# Substitutions in a nanobody against a LuxR family protein

The target is a LuxR family bacterial regulatory protein from Oxalobacteraceae.

Target sequence: MYILENRPLMLAPREQGYLLRVIEAAPRAGGSHDLFLWTQGEFQALLPHQIMVCLHFDGAGQVRHAACLHGGTADAALLGRLADPQRGLAPRLARHHRCSGGAAPPPALLEELRHTGLQHMMGRGSDDLPGGASFFALFGLPQAPAAQQLYLLDLLLPYLHMALLRLAGGPAAAPAMRAASVREVEILRWVKEGKSNHEIGAILGISGWTVKSHLQRIYKLLEVANRTQAVSRGIALRWFEQHAA

Starting nanobody, numbered sequentially along the chain: QVQLQESGGGLVQAGGSLRLSCTTSGFTFSTLALSWFRQAPGEEREFVGAIAAVGGWTDYADSVKGRFTISRDNAKNTFYLQMNSLKTEDTAVYYCAANKFVLLPTRNENNWDYWGQGTQVTVSS

All structures and effects on binding described here are computed, not measured.

## Trial 1: glycine 55 to aspartate, aspartate 113 to tyrosine

These substitutions greatly reduce predicted binding relative to the starting design, the first incumbent. There, Asp113 in CDR3 hydrogen-bonds to target Ser32, while Gly55 in CDR2 grazes target Asp84. Tyrosine may be too bulky, and Asp55 may repel the target's carboxylate, but the variant has no reliable pose to confirm either idea.

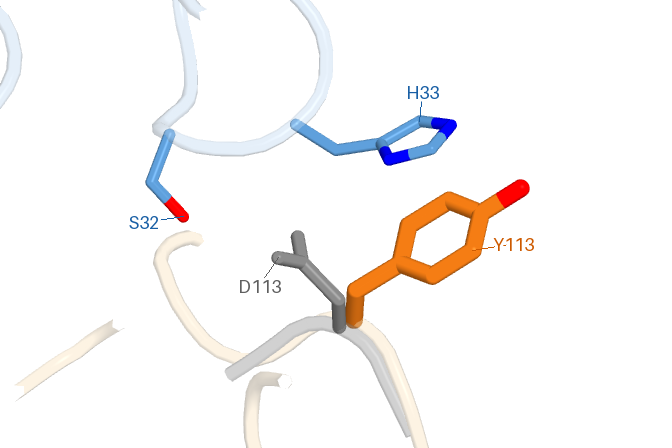
Aspartate 113 (gray) to tyrosine (orange), overlaid on the incumbent's pose beside target Ser32 and His33 (blue). The close-ups each come from a single predicted structure, whose polar contacts are dashed; some don't hold up in repeat predictions, and the text doesn't count them.

## Trial 2: serine 30 to valine

With this single CDR1 substitution, predicted binding is sharply reduced. Ser30 only brushes target Ala76, and the variant cannot be placed with confidence. So light a contact does not explain the loss.

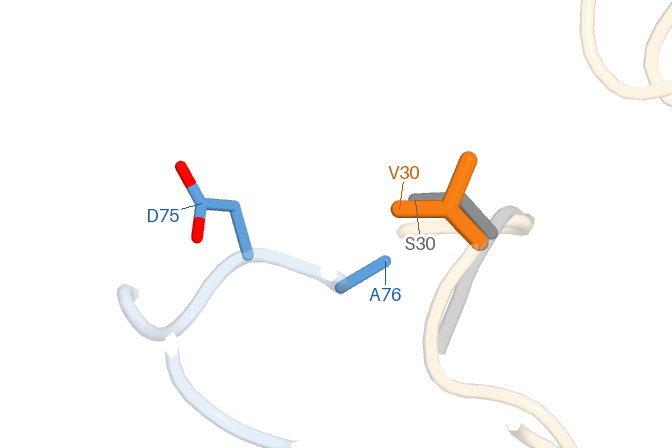
Serine 30 to valine, overlaid on the incumbent's pose near target Asp75 and Ala76.

## Trial 3: threonine 28 to valine, glycine 55 to arginine, leucine 103 to asparagine

Predicted binding is again greatly reduced, and no dependable pose emerges. Thr28 and Gly55 make little or no contact, whereas Leu103 in CDR3 lies against target Ala66, Ala67 and Cys68. Polar asparagine plausibly suits that nonpolar strand poorly, though its effect is not isolated.

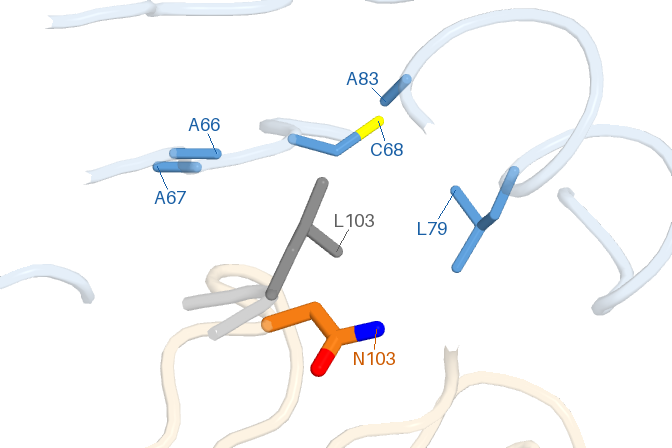
Leucine 103 to asparagine, overlaid on the incumbent's pose by target Ala66, Ala67 and Cys68.

## Trial 4: valine 54 to isoleucine, valine 102 to threonine, leucine 103 to valine

Together these improve predicted binding, and the variant becomes the incumbent. The pose shifts. In CDR2, Ile54 keeps valine's contact with target Leu79 and also reaches target Ala76 and Asp84. Val103 retains a backbone hydrogen bond with target Ala66, but trades packing against target Ala67 and Cys68 for Leu79 and Ala83. Position 102 remains marginal.

Binder Leu104 also gains backbone hydrogen bonds to the target strand, although some contacts elsewhere disappear. The nonpolar side chains may fit strand and helix better, but no single substitution can take the credit.

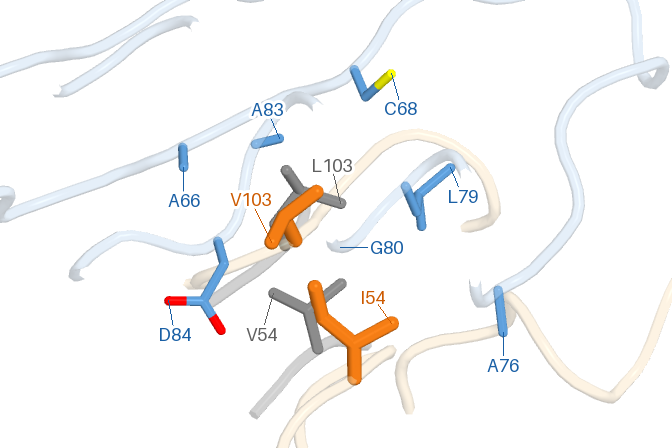
Leucine 103 to valine and valine 54 to isoleucine, with target Ala66, Ala76, Leu79, Ala83 and Asp84.

## Trial 5: serine 30 to valine, tryptophan 57 to serine, aspartate 113 to glutamate

This combination strongly reduces predicted binding. Glu113 preserves aspartate's hydrogen bonds to target Ser32 and His33, and position 57 has no stable contact before or after. Val30 loses serine's light touch on target Ala76, while binder Leu104 and Thr106 lose hydrogen bonds. Val30 is a reasonable suspect, given its effect alone.

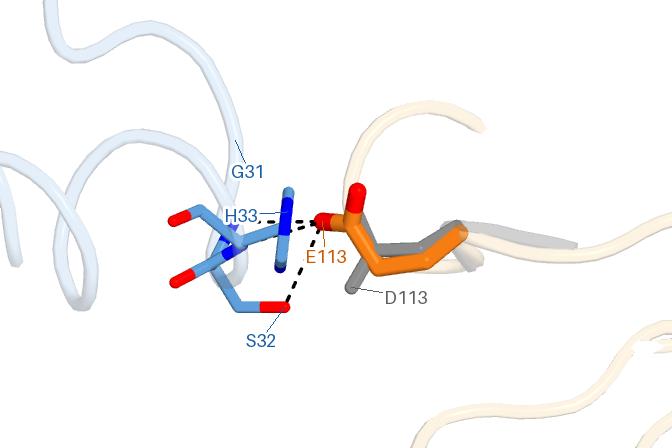
Aspartate 113 to glutamate near target Ser32 and His33, with the incumbent overlaid on the new pose.

## Trial 6: serine 30 to valine, threonine 106 to serine

Predicted binding is reduced with this pair. Val30 skims target Ala76 as serine does. In CDR3, Ser106 keeps threonine's packing against target His65 and Ala168, but exchanges a hydrogen bond to the latter for one to the former. These small differences explain little, and Val30 may again be responsible.

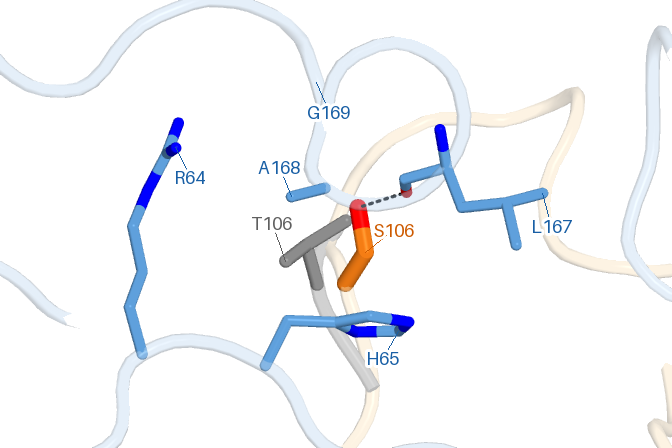
Threonine 106 to serine, with target His65, Leu167 and Ala168.

## Trial 7: asparagine 99 to serine, aspartate 113 to glutamate

Predicted binding is improved, so both CDR3 substitutions are carried forward. Ser99 gives up asparagine's hydrogen bond to target Ser32. Glu113 keeps its own bond to that serine, and now rests against target His33 instead of bonding to its backbone. Elsewhere, binder Phe27 and Trp57 gain packing while Leu104 loses backbone bonds.

Shortening one side chain while lengthening the other may suit the space around target Ser32, though their contributions cannot be separated. Notice that Glu113 also belongs to the losing variant in trial 5: a poor combination need not condemn every member.

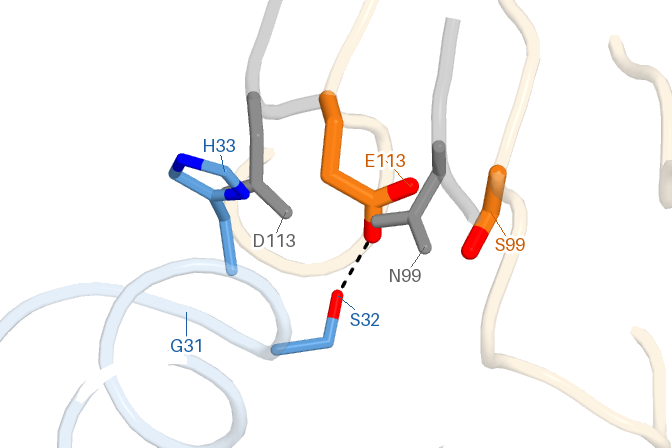
Aspartate 113 to glutamate and asparagine 99 to serine, with target Gly31, Ser32 and His33.

## Trial 8: arginine 107 to leucine, glutamate 113 to leucine

The two leucines greatly reduce predicted binding and leave the pose uncertain. Arg107 only grazes target residues Pro171 to Ala174, while Glu113 hydrogen-bonds to target Ser32. A leucine side chain cannot make that bond, which offers a likely, though unisolated, cause.

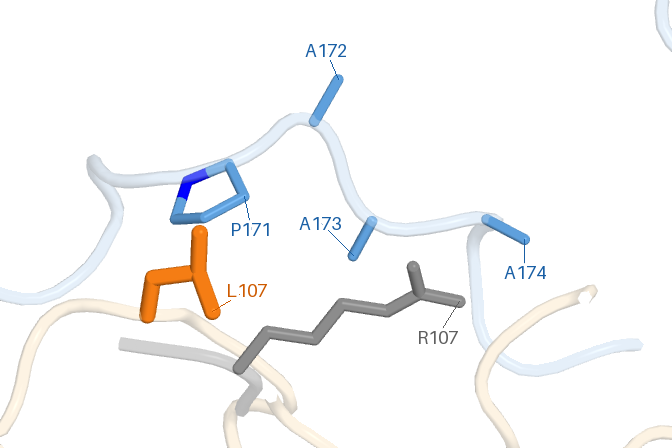
Arginine 107 to leucine, overlaid on the incumbent's pose near target Pro171 to Ala174.

## Trial 9: asparagine 110 to aspartate, asparagine 111 to aspartate

Here predicted binding is much reduced. Asp110 turns a glancing contact into a backbone hydrogen bond with target Ser32. Asp111 still lies against target Leu167, but loses asparagine's hydrogen bonds to that residue's backbone and to target Ser32. Aspartate's side chain cannot donate a hydrogen bond to a carbonyl, which may matter here, as may the adjacent negative charges.

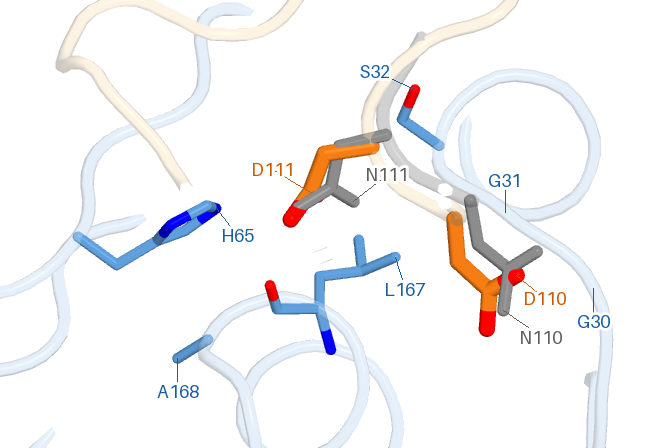
Asparagines 110 and 111 to aspartate, with target Gly30, Gly31, Ser32 and Leu167.

## Trial 10: isoleucine 54 to arginine, asparagine 108 to aspartate

A large reduction in predicted binding follows, along with a different pose. Ile54 fits against target Ala76, Leu79, Gly80 and Asp84, whereas Arg54 merely brushes target Arg64 and Ala168. Asp108 loses asparagine's hydrogen bonds to the backbone of target Arg166, Leu167 and Gly169. A long, charged side chain probably suits the helix patch poorly, but either substitution could contribute.

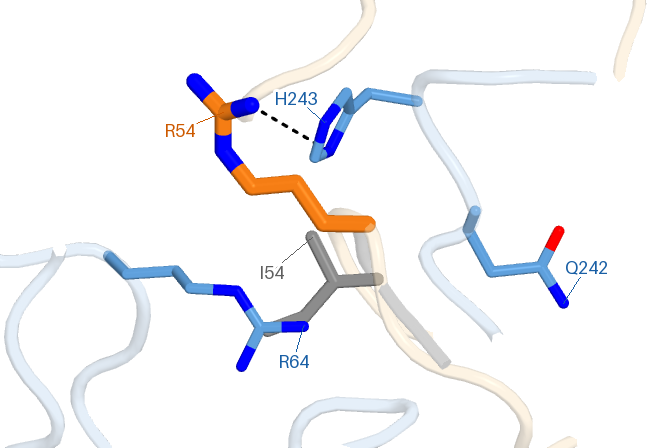
Isoleucine 54 to arginine near target Arg64, Gln242 and His243, with the incumbent overlaid on the new pose.

## Trial 11: threonine 31 to isoleucine

This substitution improves predicted binding and joins the incumbent. Thr31 sits against target Asp75, Ala76 and Leu79, yet Ile31 has no persistent contact. Its neighbours engage instead: Phe29 replaces Phe27 against target Gly72, and Ser30 meets target Ala76 and hydrogen-bonds to its backbone. The benefit therefore seems indirect, perhaps arising from a rearranged CDR1.

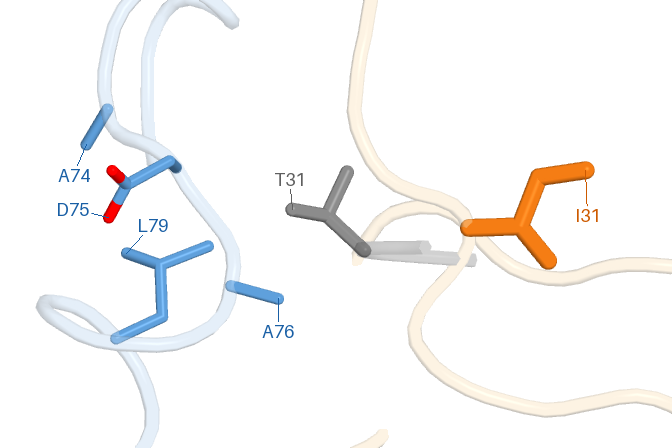
Threonine 31 to isoleucine, with target Asp75, Ala76 and Leu79.

## Trial 12: asparagine 111 to glycine

Removing this side chain greatly reduces predicted binding. Asn111 both packs against target Leu167 and hydrogen-bonds to its backbone, while glycine hardly reaches it. Binder Lys100 also loses contacts with target His70 and Gly71, although Thr106 gains some elsewhere. Asn111 may thus anchor CDR3 more widely, consistent with the loss seen when Asp111 is present.

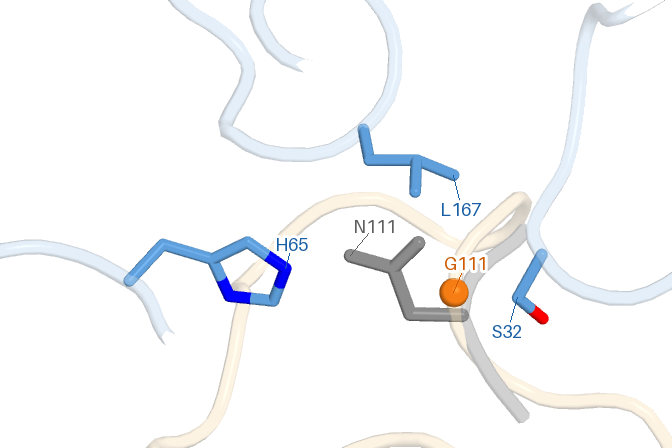
Asparagine 111 to glycine, with target Ser32, His65 and Leu167.

## Trial 13: glycine 55 to lysine, tryptophan 57 to lysine, asparagine 108 to methionine

Predicted binding is essentially unchanged, and the incumbent stays. Lys55 forms a salt bridge with target Asp84 but sits near the like-charged target Arg87. Lys57 loses tryptophan's contact with target Gln86. Met108 exchanges hydrogen bonds to target Arg166 and Leu167 for packing against target Gly169. Gains and losses may cancel, or these contacts may simply matter little.

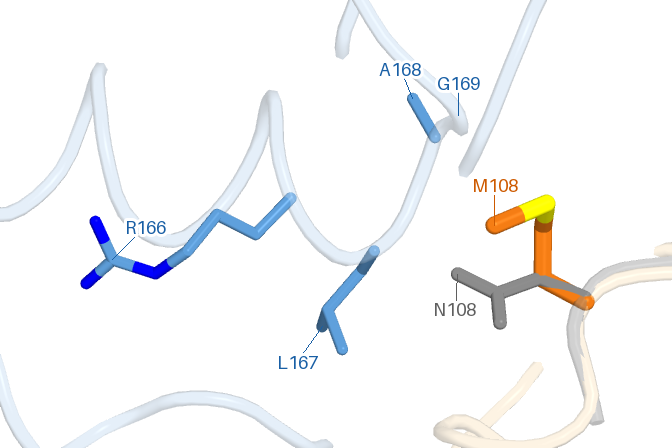
Asparagine 108 to methionine, with target Arg166 to Gly169.

## Trial 14: leucine 32 to aspartate

Aspartate at this CDR1 position reduces predicted binding. Binder Leu32 leans on target Leu79, whereas Asp32 makes no lasting contact, and binder Ser30 loses its hydrogen bond to target Ala76. A carboxylate is costly to strip of water, so it is probably a poor partner for the target's leucine.

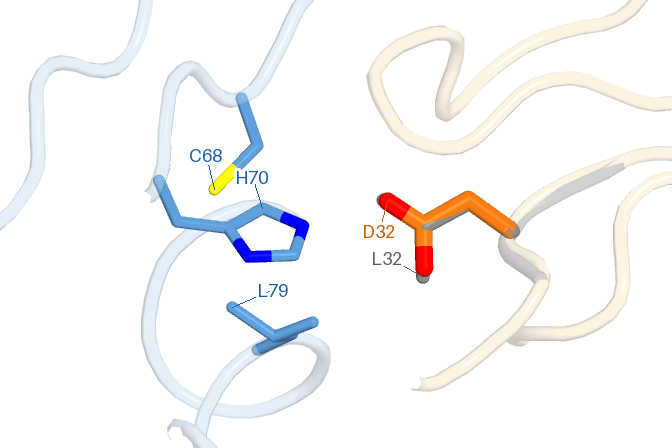
Leucine 32 to aspartate, with target Cys68, His70 and Leu79.

## Trial 15: phenylalanine 29 to leucine, lysine 100 to alanine, threonine 106 to valine

With this set, predicted binding is severely reduced and the pose is unresolved. In the incumbent, Phe29 contacts target Gly72, while Lys100 lies along target His70 and hydrogen-bonds to the backbone there and at Gly71. Thr106 makes only faint contact. Trimming both residues that hold this target loop could explain the loss, although Val106 cannot be excluded.

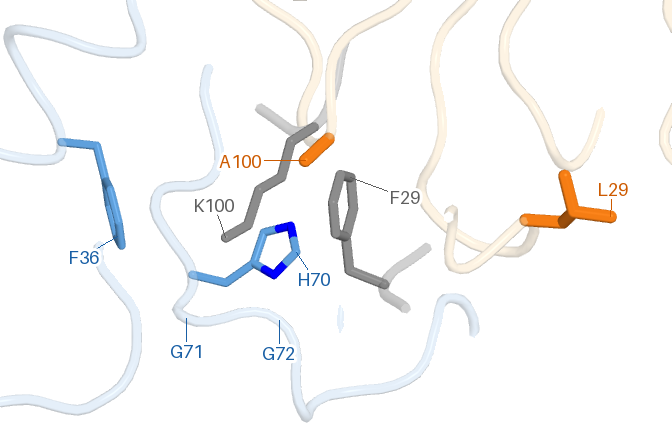
Lysine 100 to alanine and phenylalanine 29 to leucine, overlaid on the incumbent's pose by target His70, Gly71 and Gly72.

## Trial 16: tryptophan 57 to arginine, asparagine 110 to aspartate

The pair leaves predicted binding much reduced. Arg57 loses tryptophan's packing against target Gln86. Asp110 keeps the backbone bond that Asn110 now makes with target Ser32 and adds contact with target Gly30. In CDR1, Ile31 gains contacts while Phe29 and Ser30 lose those acquired in trial 11. The local changes give no clear explanation, though Asp110 also accompanies the large loss in trial 9.

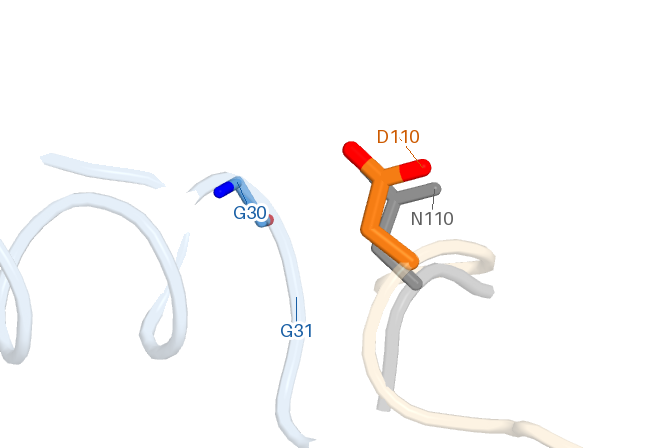
Asparagine 110 to aspartate, with target Gly30 and Gly31.

## Trial 17: isoleucine 54 to tyrosine, threonine 106 to valine

Predicted binding is greatly reduced, with no trustworthy pose. Ile54 nestles against target Leu79, Gly80 and Asp84, where tyrosine may be too large. Thr106 only skims target His65 and Leu167, but both variants containing Val106 fare badly, so the cause stays open.

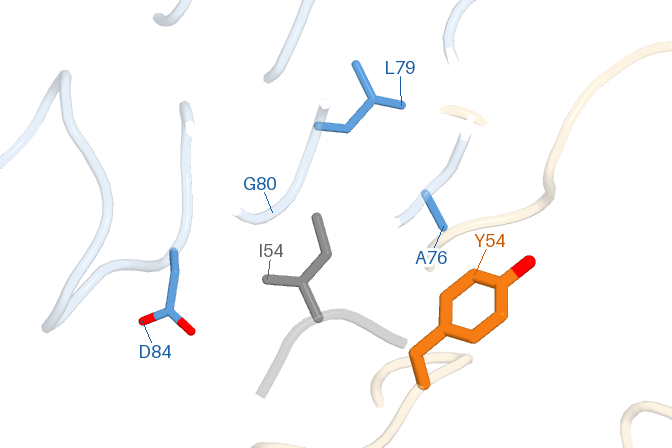
Isoleucine 54 to tyrosine, overlaid on the incumbent's pose by target Leu79, Gly80 and Asp84.

## What the predictions favor

The best design comes from trial 11 and carries Ile31, Ile54, Ser99, Thr102, Val103 and Glu113. Its predicted binding is greatly improved over the start, and its interface is modelled with confidence.

Final sequence: QVQLQESGGGLVQAGGSLRLSCTTSGFTFSILALSWFRQAPGEEREFVGAIAAIGGWTDYADSVKGRFTISRDNAKNTFYLQMNSLKTEDTAVYYCAASKFTVLPTRNENNWEYWGQGTQVTVSS

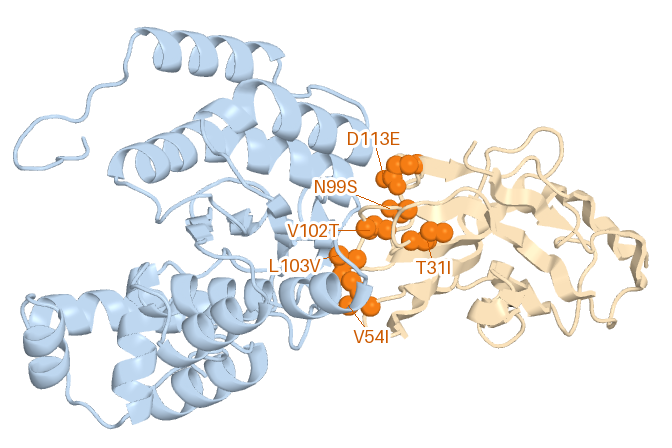
The final complex, with the target pale blue, the binder pale orange and side chains that differ from the start as orange spheres.

The predictions favor a CDR3 that pairs its backbone with the target strand, through Phe101 to target Cys68 and Val103 to target Ala66, with these residues and Leu104 supplying nonpolar packing. The target helix around Leu79 appears to prefer medium-sized aliphatic partners, here Leu32 and Ile54. Ile31 seems to help indirectly, while Phe29 and Lys100 hold the target loop from His70 to Gly72.

Around this core, the predictions favor polar side chains with specific partners: Asn111 for the backbone of target Leu167, Ser30 for that of target Ala76, and a carboxylate at 113 for target Ser32, best as glutamate alongside Ser99.

Single substitutions argue against valine at binder position 30, aspartate at 32 and glycine at 111. Less certainly, because they appear only in combinations, the predictions also disfavor arginine or tyrosine at 54, asparagine at 103, valine at 106, aspartate at 108, 110 or 111, and leucine or tyrosine at 113.